A nanobody against a DUF2493 domain-containing protein

The nanobody covers a largely hydrophobic surface of its target, a DUF2493 domain-containing protein, made up of one face of a helix, the loop that follows it, a tyrosine on a nearby strand and the C-terminal segment. All structures and effects described here come from a structural model, so they are plausible predictions that no measurement has checked.

Target sequence: MRVLITGGRDYSDYLALKTAMDMLPNKPSVVIHGNARGADALADRWALESGVFVLRMPALWDTQGKSAGMRRNAAMISLAFPEYCVAFPGGRGTAGMVELCRKAGIPVWVPY

Starting nanobody: EVQLVESGGGLVQPGGSLTLSCAASGFTITPNTMAWYRQAPGKKRELVAGIRYDLKATYMDSVKGRFTISRDNAKNSVYLQMNSLRAEDTAVYYCAAYLFSRRAVLSYWGQGTLVTVSS

Computed backbone of the complex, before any changes:
């Protein structure tokens, strides 16, 4: 199962993230994230420690400016084809990513 | 109507034990991942333990070796055995059920049961 991770750039609770990811019914085939700090970095660590592939989609801030984050989030859906989204605590960017997933028919799990 | 009803909370001294129960109605827990969460006053809710449909259990580090999650699908119930309780275990404990399908994650929550660990 291809799993997209989203959450705040200040999210720091690795143990909570690990416990939630270990509760998934099947180990992900790939973890997809935006390569930001916080939840993205923790999901990256969990995937590498768990022997799971990682697909990183950094935002193109230098060329796309303020819209880069939102465009990167849309690109994760259209280019990486996530089957599930796991959402950790975060702000407006996280809420926007969750909304994009729901509009695309991608299930969103909030393990908190 | 779908319900999860927790019970077994109470006041206990440090080092004591409690067993929490969560009875489900309106659905069968068999395909679900079941979980216990807790929330202390002024703190964020935190995932304590989970148990998958295939009985694999996962625990937060601070409770490993002291807490045991289990499920009885025939009784449509999940349990949390809490041993060697500490003051920091004081919280409202919530039962949650997750069904992971291709189209949705269905989530159900109980109302909570209070555990107080105090001298």
């Amino acid at each position: 199962m291809r799993v997209l991770i989203t959450g705040g750039r200040d999210y720091s609770d690795y143990l909570a993230l690990k416990t939630a990811m270990d509760m998934l019914p099947n180990k992900p085939s790939v973890v997809i994230h935006g390569n930001a700090r916080g939840a993205d970095a923790l999901a990256d660590r969990w995937a590498l420690e768990s022997g799971v592939f990682v697909l990183r989609m950094p935002a193109l801030w230098d060329t796309q400016g303020k819209s880069a984050g939102m465009r990167r989030n849309a690109a994760m859906i259209s280019l990486a084809f996530p089957e599930y989204c796991v959402a950790f605590p975060g702000g407006r960017g996280t809420a926007g990513m969750v909304e994009l997933c729901r509009k695309a028919g991608i299930p969103v799990w909030v393990p908190y | 109507e779908v319900q999860l009803v927790e019970s077994g909370g109470g006041l206990v001294q440090p080092g004591g034990s409690l067993t929490l129960s969560c009875a489900a109605s309106g659905f069968t827990i068999t395909p679900n991942t079941m979980a216990w969460y807790r929330q202390a006053p002024g703190k964020k809710r935190e995932l304590v333990a989970g148990i998958r449909y295939d009985l694999k259990a996962t625990y937060m580090d601070s409770v490993k070796g002291r807490f045991t999650i289990s499920r009885d699908n025939a009784k449509n119930s999940v349990y949390l055995q809490m041993n060697s309780l500490r003051a920091e275990d004081t919280a409202v404990y919530y039962c949650a059920a997750y069904l992971f399908s291709r189209r949705a994650v269905l989530s159900y929550w109980g109302q909570g049961t209070l555990v107080t660990v105090s001298s």

Numbering is sequential along each chain, with no antibody scheme. Each variant is built on and compared with the reference, the best design so far, which at first is the starting nanobody.

We begin with Phe100Leu in CDR3, where the phenylalanine lies against target Leu24, Pro25, Tyr84 and Trp109. Predicted binding is greatly reduced. The model cannot place this variant reliably, but leucine is probably too small to span those residues.

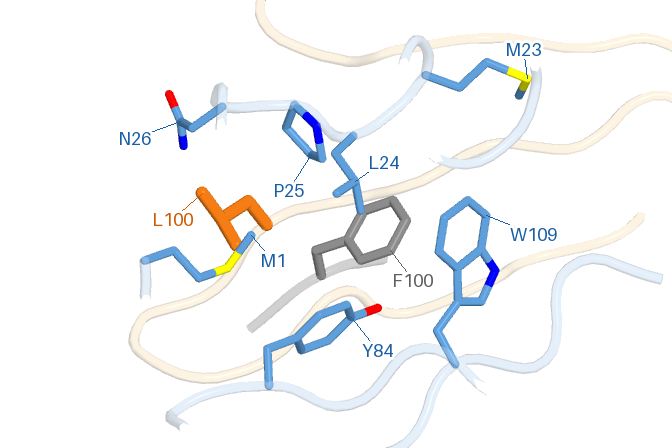
Phe100Leu, with the old side chain in gray, the new one in orange and target residues, including Leu24, Pro25, Tyr84 and Trp109, in blue. Here and below, any dashes link polar atoms that lie close in one sampled model; some don't hold up in repeat predictions, and the text doesn't count them.

Arg52Tyr/Tyr53Ile alters CDR2, where the arginine contacts target Met23 and hydrogen-bonds to the Leu24 backbone, and the tyrosine grazes Pro25. The calculation strongly disfavors the pair. The new Tyr52 contacts target Asp22 and Met23 and bonds to their backbones, while Ile53 finds no lasting partner. The binder's Leu47 and Thr58 also lose helix contacts, which may outweigh the new bonds.

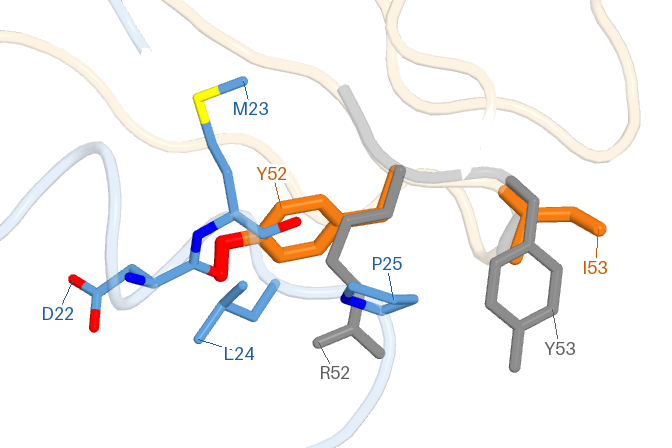
Arg52Tyr/Tyr53Ile beside target Asp22, Met23, Leu24 and Pro25.

In CDR1, Thr30Ser/Thr33Ile replaces one threonine with no persistent contact and another, Thr33, that rests on target Met23. This is predicted to improve binding, and the variant becomes the reference. Ile33 keeps target Met23 and reaches Pro25 and Trp109, and binder Asn32 now meets Pro25 too. Since Ser30 stays unengaged, the larger hydrophobic side chain is a plausible cause, though neither substitution is tested alone. Leu47 and Thr58 lose the same helix contacts as in the previous variant, so that loss can be tolerated.

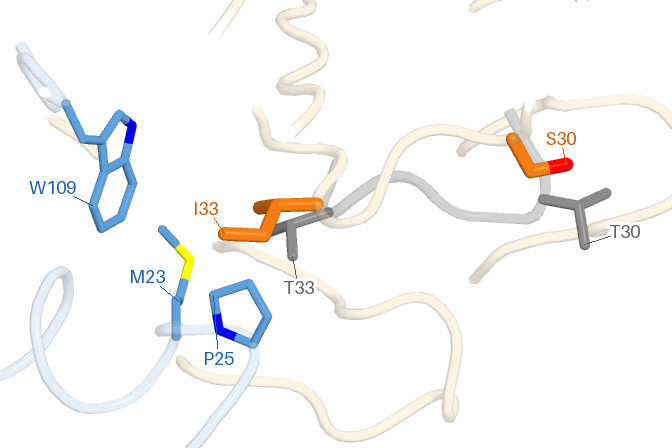
Thr30Ser/Thr33Ile with target Met23, Pro25 and Trp109.

Ile33Asp/Tyr98Pro replaces that isoleucine together with a CDR3 tyrosine lying on target Trp109. It is predicted to weaken binding severely, and no dependable pose emerges. A charge among hydrophobic residues could be responsible, as could a proline distorting the base of CDR3.

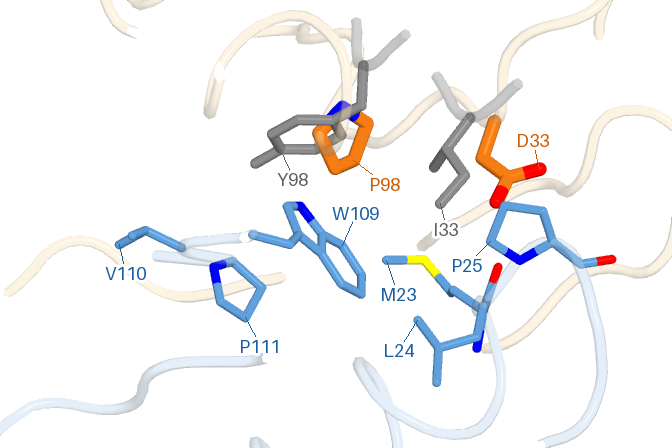
Ile33Asp/Tyr98Pro overlaid on the reference pose, near target Met23, Pro25 and Trp109.

Arg52Trp/Arg103Asn exchanges the arginine bonded to the target's Leu24 backbone and a CDR3 arginine that skims target Pro107. Predicted binding falls sharply. Trp52 lies against target Met23 and Pro25 without the hydrogen bond, Asn103 stays peripheral, and binder Phe100 loses target Leu24. The bulky indole may unsettle the packing around it.

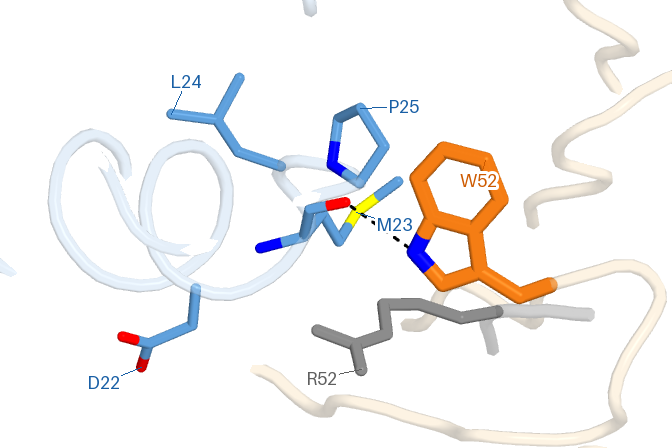
Arg52Trp beside target Asp22, Met23, Leu24 and Pro25.

Tyr98Trp/Phe100Leu changes two CDR3 aromatics that both touch target Trp109. The pair is heavily disfavored by the calculation. Trp98 adds target Pro111, but Leu100 holds only Pro25 and Trp109, so the gain apparently fails to make up for losing Leu24 and Tyr84.

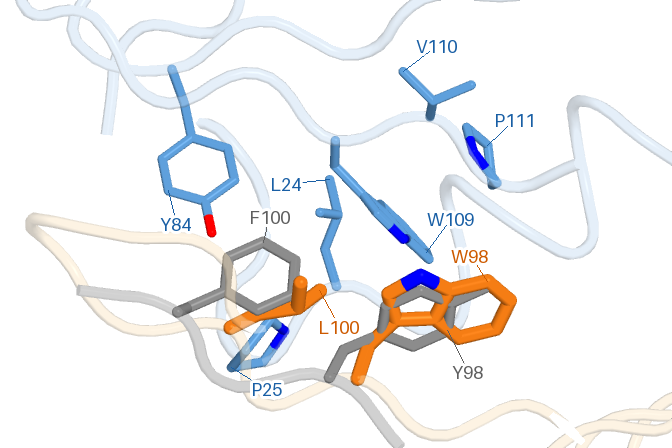
Tyr98Trp/Phe100Leu with target Leu24, Pro25, Tyr84, Trp109 and Pro111.

Phe100Leu now comes alone on the reference carrying Ile33, where the ring still spans target Leu24, Pro25, Tyr84 and Trp109. It is predicted to impair binding greatly. Leucine misses Leu24 and Tyr84, and binder Asn32, Ile33 and Leu47 shed contacts as well, suggesting that the ring helps seat the wider interface.

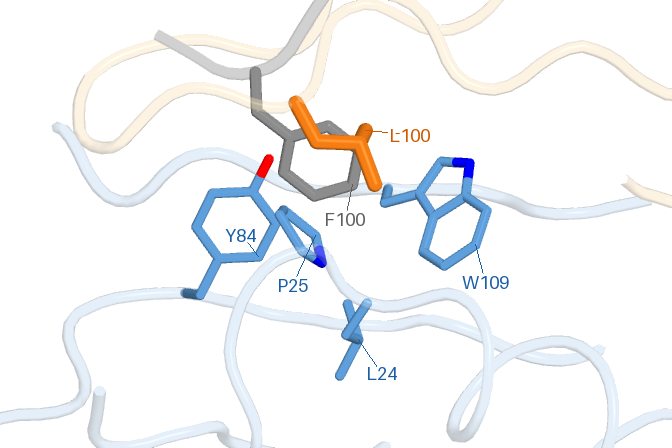
Phe100Leu among target Leu24, Pro25, Tyr84 and Trp109.

Phe100Val/Ser101Ala replaces the ring and the adjacent serine, whose backbone hydrogen-bonds to target Tyr84. Predicted binding is much reduced, and the binder's placement becomes uncertain. Alanine could in principle keep a backbone bond, so I suspect the short valine, although the pair does not separate them.

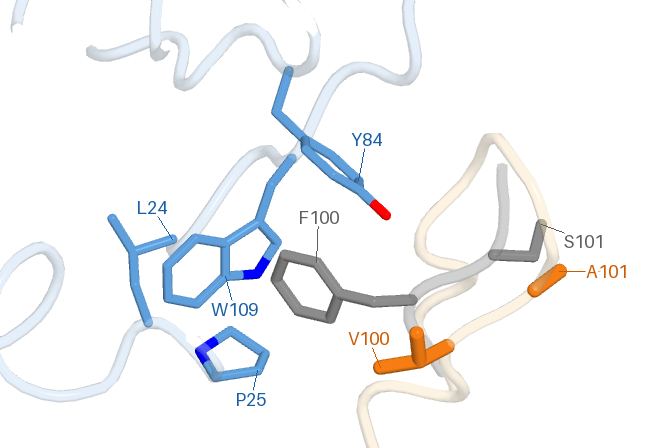
Phe100Val/Ser101Ala overlaid on the reference pose, with target Leu24, Pro25, Tyr84 and Trp109.

Phe100Ile puts a branched aliphatic side chain where the ring joins the target's Leu24 and Pro25 to its Tyr84 and Trp109. The calculation disfavors it by a wide margin. Isoleucine keeps all but Leu24, yet the hydrogen bond from binder Ser101 disappears, and a new salt bridge from binder Arg102 to target Glu83 does not compensate. Shape seems to matter here as well as hydrophobicity.

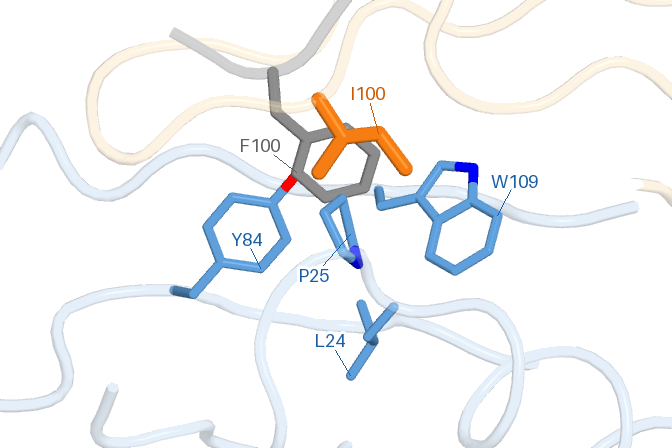
Phe100Ile among target Leu24, Pro25, Tyr84 and Trp109.

Further along CDR3, Ala104Ser/Val105Ala changes an alanine that brushes target Pro107 and a valine set against Tyr84, Val108 and Trp109. The result is a large drop in predicted binding. Ser104 gains a backbone hydrogen bond to target Tyr84, but Ala105 reaches only Trp109, and that lost hydrophobic packing is the likelier cost.

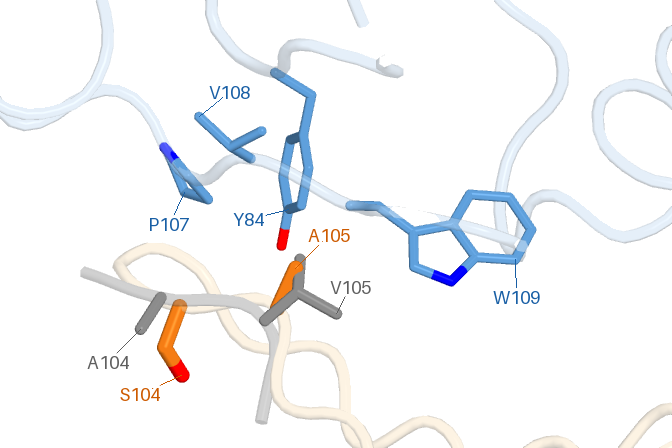
Ala104Ser/Val105Ala with target Tyr84, Pro107, Val108 and Trp109.

Arg103Tyr replaces the arginine in glancing contact with target Pro107. Predicted binding is essentially unchanged, and the reference stays. Despite some added contacts elsewhere, the tyrosine is as marginal as the arginine, which probably explains the indifference.

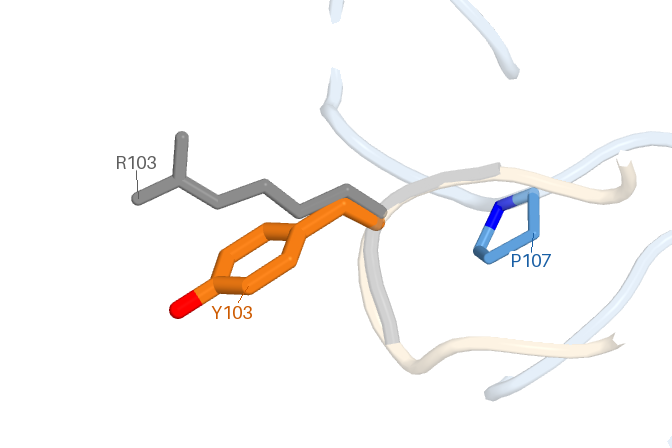
Arg103Tyr beside target Pro107.

Phe100Tyr adds a hydroxyl to the ring that sits among target Leu24, Pro25, Tyr84 and Trp109. This is predicted to weaken binding greatly. There is no trustworthy pose to inspect, but the site may lack either room or a polar partner for the hydroxyl.

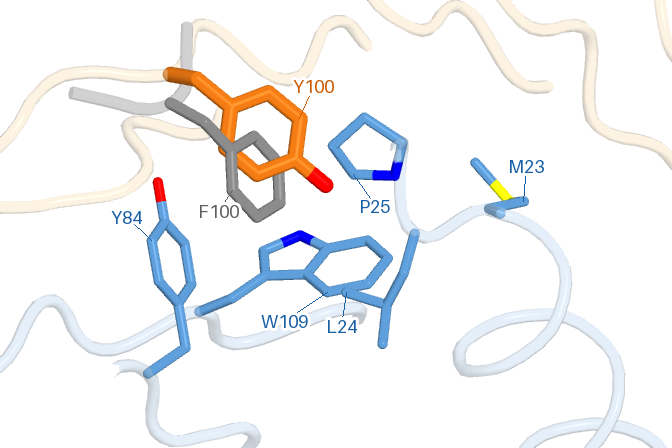
Phe100Tyr with target Met23, Leu24, Pro25, Tyr84 and Trp109.

Phe100Ile/Ala104Arg takes the ring from that same cluster and replaces the alanine bordering target Pro107. The calculation strongly disfavors the variant and settles on no clear pose. Isoleucine alone is already very costly, so we learn little about the arginine.

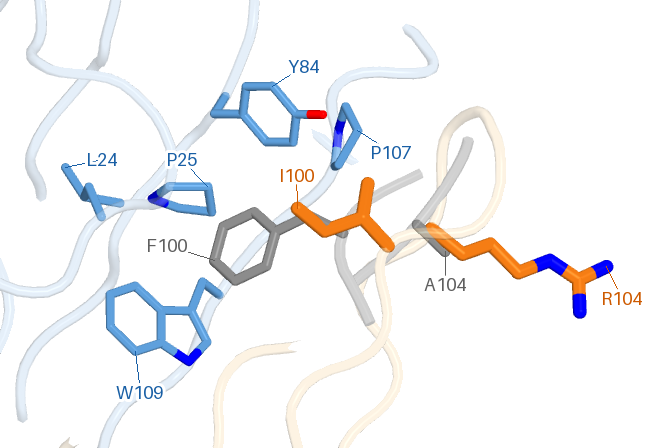
Phe100Ile/Ala104Arg overlaid on the reference pose, with target Leu24, Pro25, Tyr84, Pro107 and Trp109.

Phe100Met/Arg102Trp changes the same ring and an arginine that lightly touches target Tyr84, Gly105 and Pro107. Binding is predicted to be far weaker. Met100 reaches target Pro25, Tyr84 and Trp109 but misses Leu24, and Trp102 remains at the edge. A flexible chain seems a poor stand-in for a flat ring.

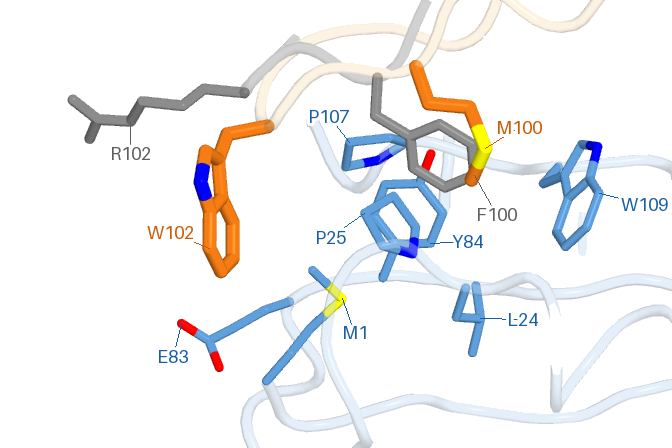
Phe100Met/Arg102Trp with target Leu24, Pro25, Glu83, Tyr84, Pro107 and Trp109.

Back in CDR1, Asn32Tyr replaces an asparagine resting on target Pro25. Predicted binding is improved, making this the new reference. Tyr32 has no stable target contact, so its own interactions do not explain the gain. The effect may be indirect: binder Ala35 and Tyr98 now meet target Met23, and binder Leu47 regains target Ala20, although Ile33 parts from target Trp109 and Arg52 from Met23.

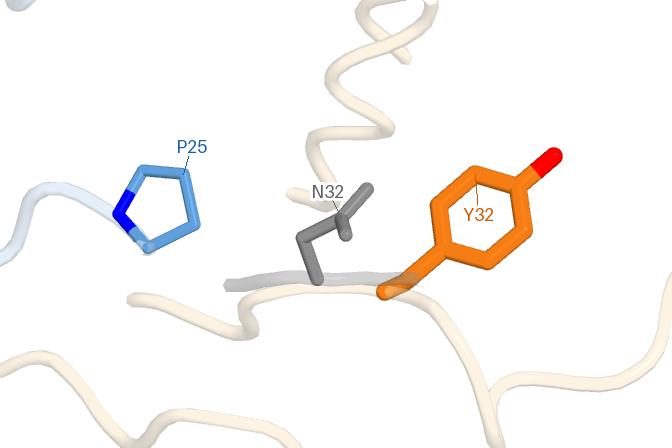
Asn32Tyr with target Pro25.

Tyr53Gln/Ala104Trp alters two rim positions, the first just reaching target Pro25 and Asn26, the second Pro107. The calculation shows no real preference, and neither substitution is kept. Both new side chains only skim the target, presumably burying too little to matter.

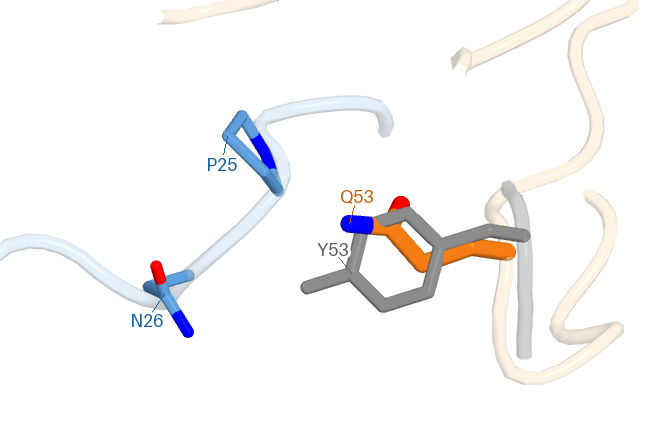
Tyr53Gln near target Pro25 and Asn26.

Gly50Ile/Phe100Leu adds a side chain at a CDR2 glycine that grazes target Met23 and replaces the ring between the target's Pro25 loop and Tyr84. It is predicted to impair binding severely. The binder shifts, with Ile50 on target Met23 and Trp109 and Leu100 displaced to target Thr19. Added bulk may push the binder off its seat, though Phe100Leu is damaging even alone.

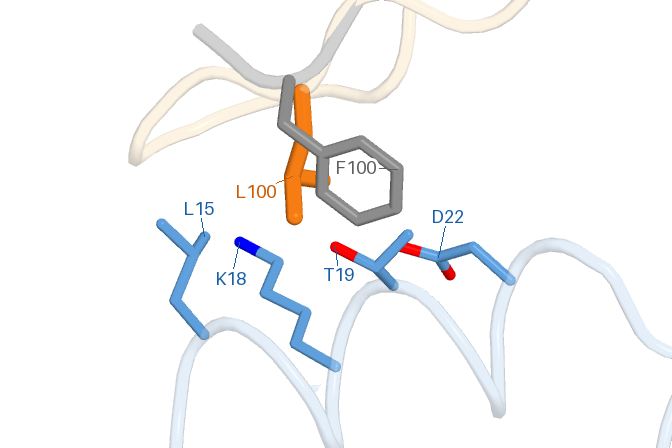
Phe100Leu, with the reference binder overlaid on the variant's pose, near target Leu15, Lys18, Thr19 and Asp22.

Tyr53Ser/Tyr98Glu replaces the tyrosine on the fringe of target Pro25 and Asn26 and the one against target Met23 and Trp109. The pair is predicted to strengthen binding and becomes the reference. Ser53 makes no lasting contact and Glu98 only brushes target Trp109, so neither accounts for this directly. Removing the rings may let the binder settle differently, since its Arg45, Thr58 and Val105 gain target Tyr112, Met23 and Pro107, respectively. The two substitutions' contributions cannot be separated.

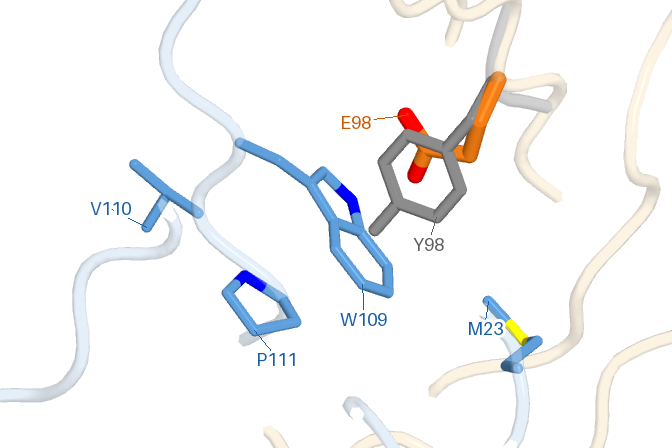
Tyr98Glu with target Met23, Trp109, Val110 and Pro111.

Glu98Ile/Phe100Tyr changes that lightly engaged glutamate and the ring on target Leu24, Pro25, Tyr84 and Trp109. Predicted binding is greatly reduced, and the pose is unresolved. This matches Phe100Tyr alone, so the hydroxyl may be explanation enough.

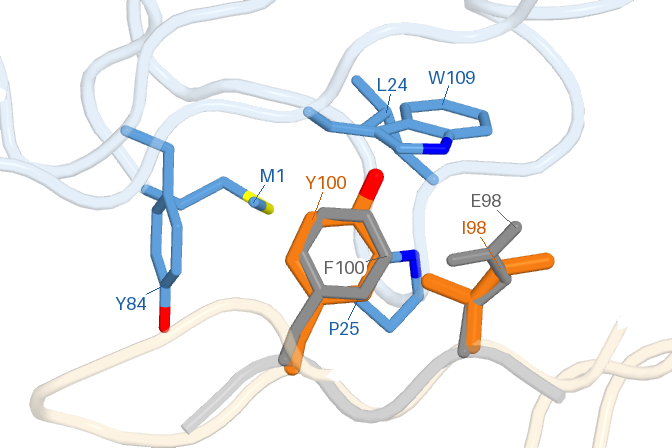
Glu98Ile/Phe100Tyr with target Leu24, Pro25, Tyr84 and Trp109.

The best design overall carries Thr30Ser/Asn32Tyr/Thr33Ile/Tyr53Ser/Tyr98Glu. It is predicted to bind far better than the starting nanobody, with a confidently modelled interface.

Final sequence: EVQLVESGGGLVQPGGSLTLSCAASGFTISPYIMAWYRQAPGKKRELVAGIRSDLKATYMDSVKGRFTISRDNAKNSVYLQMNSLRAEDTAVYYCAAELFSRRAVLSYWGQGTLVTVSS

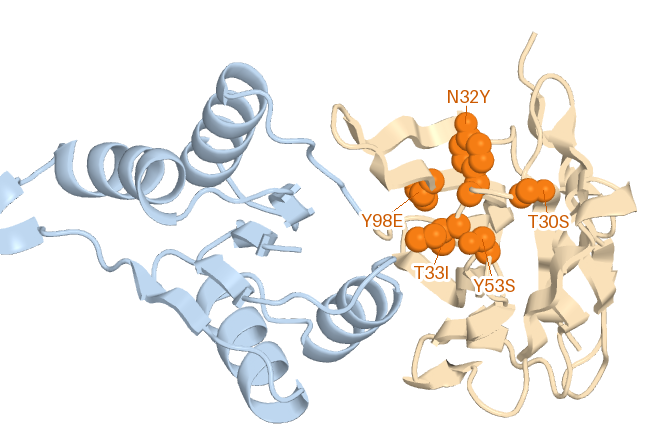
The final complex, with the target in pale blue, the binder in pale orange and the side chains that differ from the start as orange spheres.

Above all, the predictions favor phenylalanine at binder position 100, spanning target Leu24, Pro25, Tyr84 and Trp109. Beside it, the favored designs keep the Ser101 backbone bond to target Tyr84 and a hydrophobic Val105 against the target's C-terminal segment. They place a hydrophobic Ile33 on target Met23 and Pro25, and keep Arg52 as a hydrogen-bond donor to the adjoining backbone, at Pro25 in the final model. The framework, which is never varied, covers the target helix with Leu47, Thr58 and Asp61 and the C-terminus with Tyr37 and Arg45. Tyrosine at binder position 32 and the combination of Ser53 and Glu98 are also favored, apparently for indirect reasons, while positions 103 and 104 can accept aromatics without gain.

The clearest thing to avoid is replacing Phe100, since leucine, isoleucine and even tyrosine are each strongly disfavored alone. On the less direct evidence of paired substitutions, the predictions also argue against aromatics at binder position 52, aspartate at 33, proline at 98 and a smaller side chain at 105.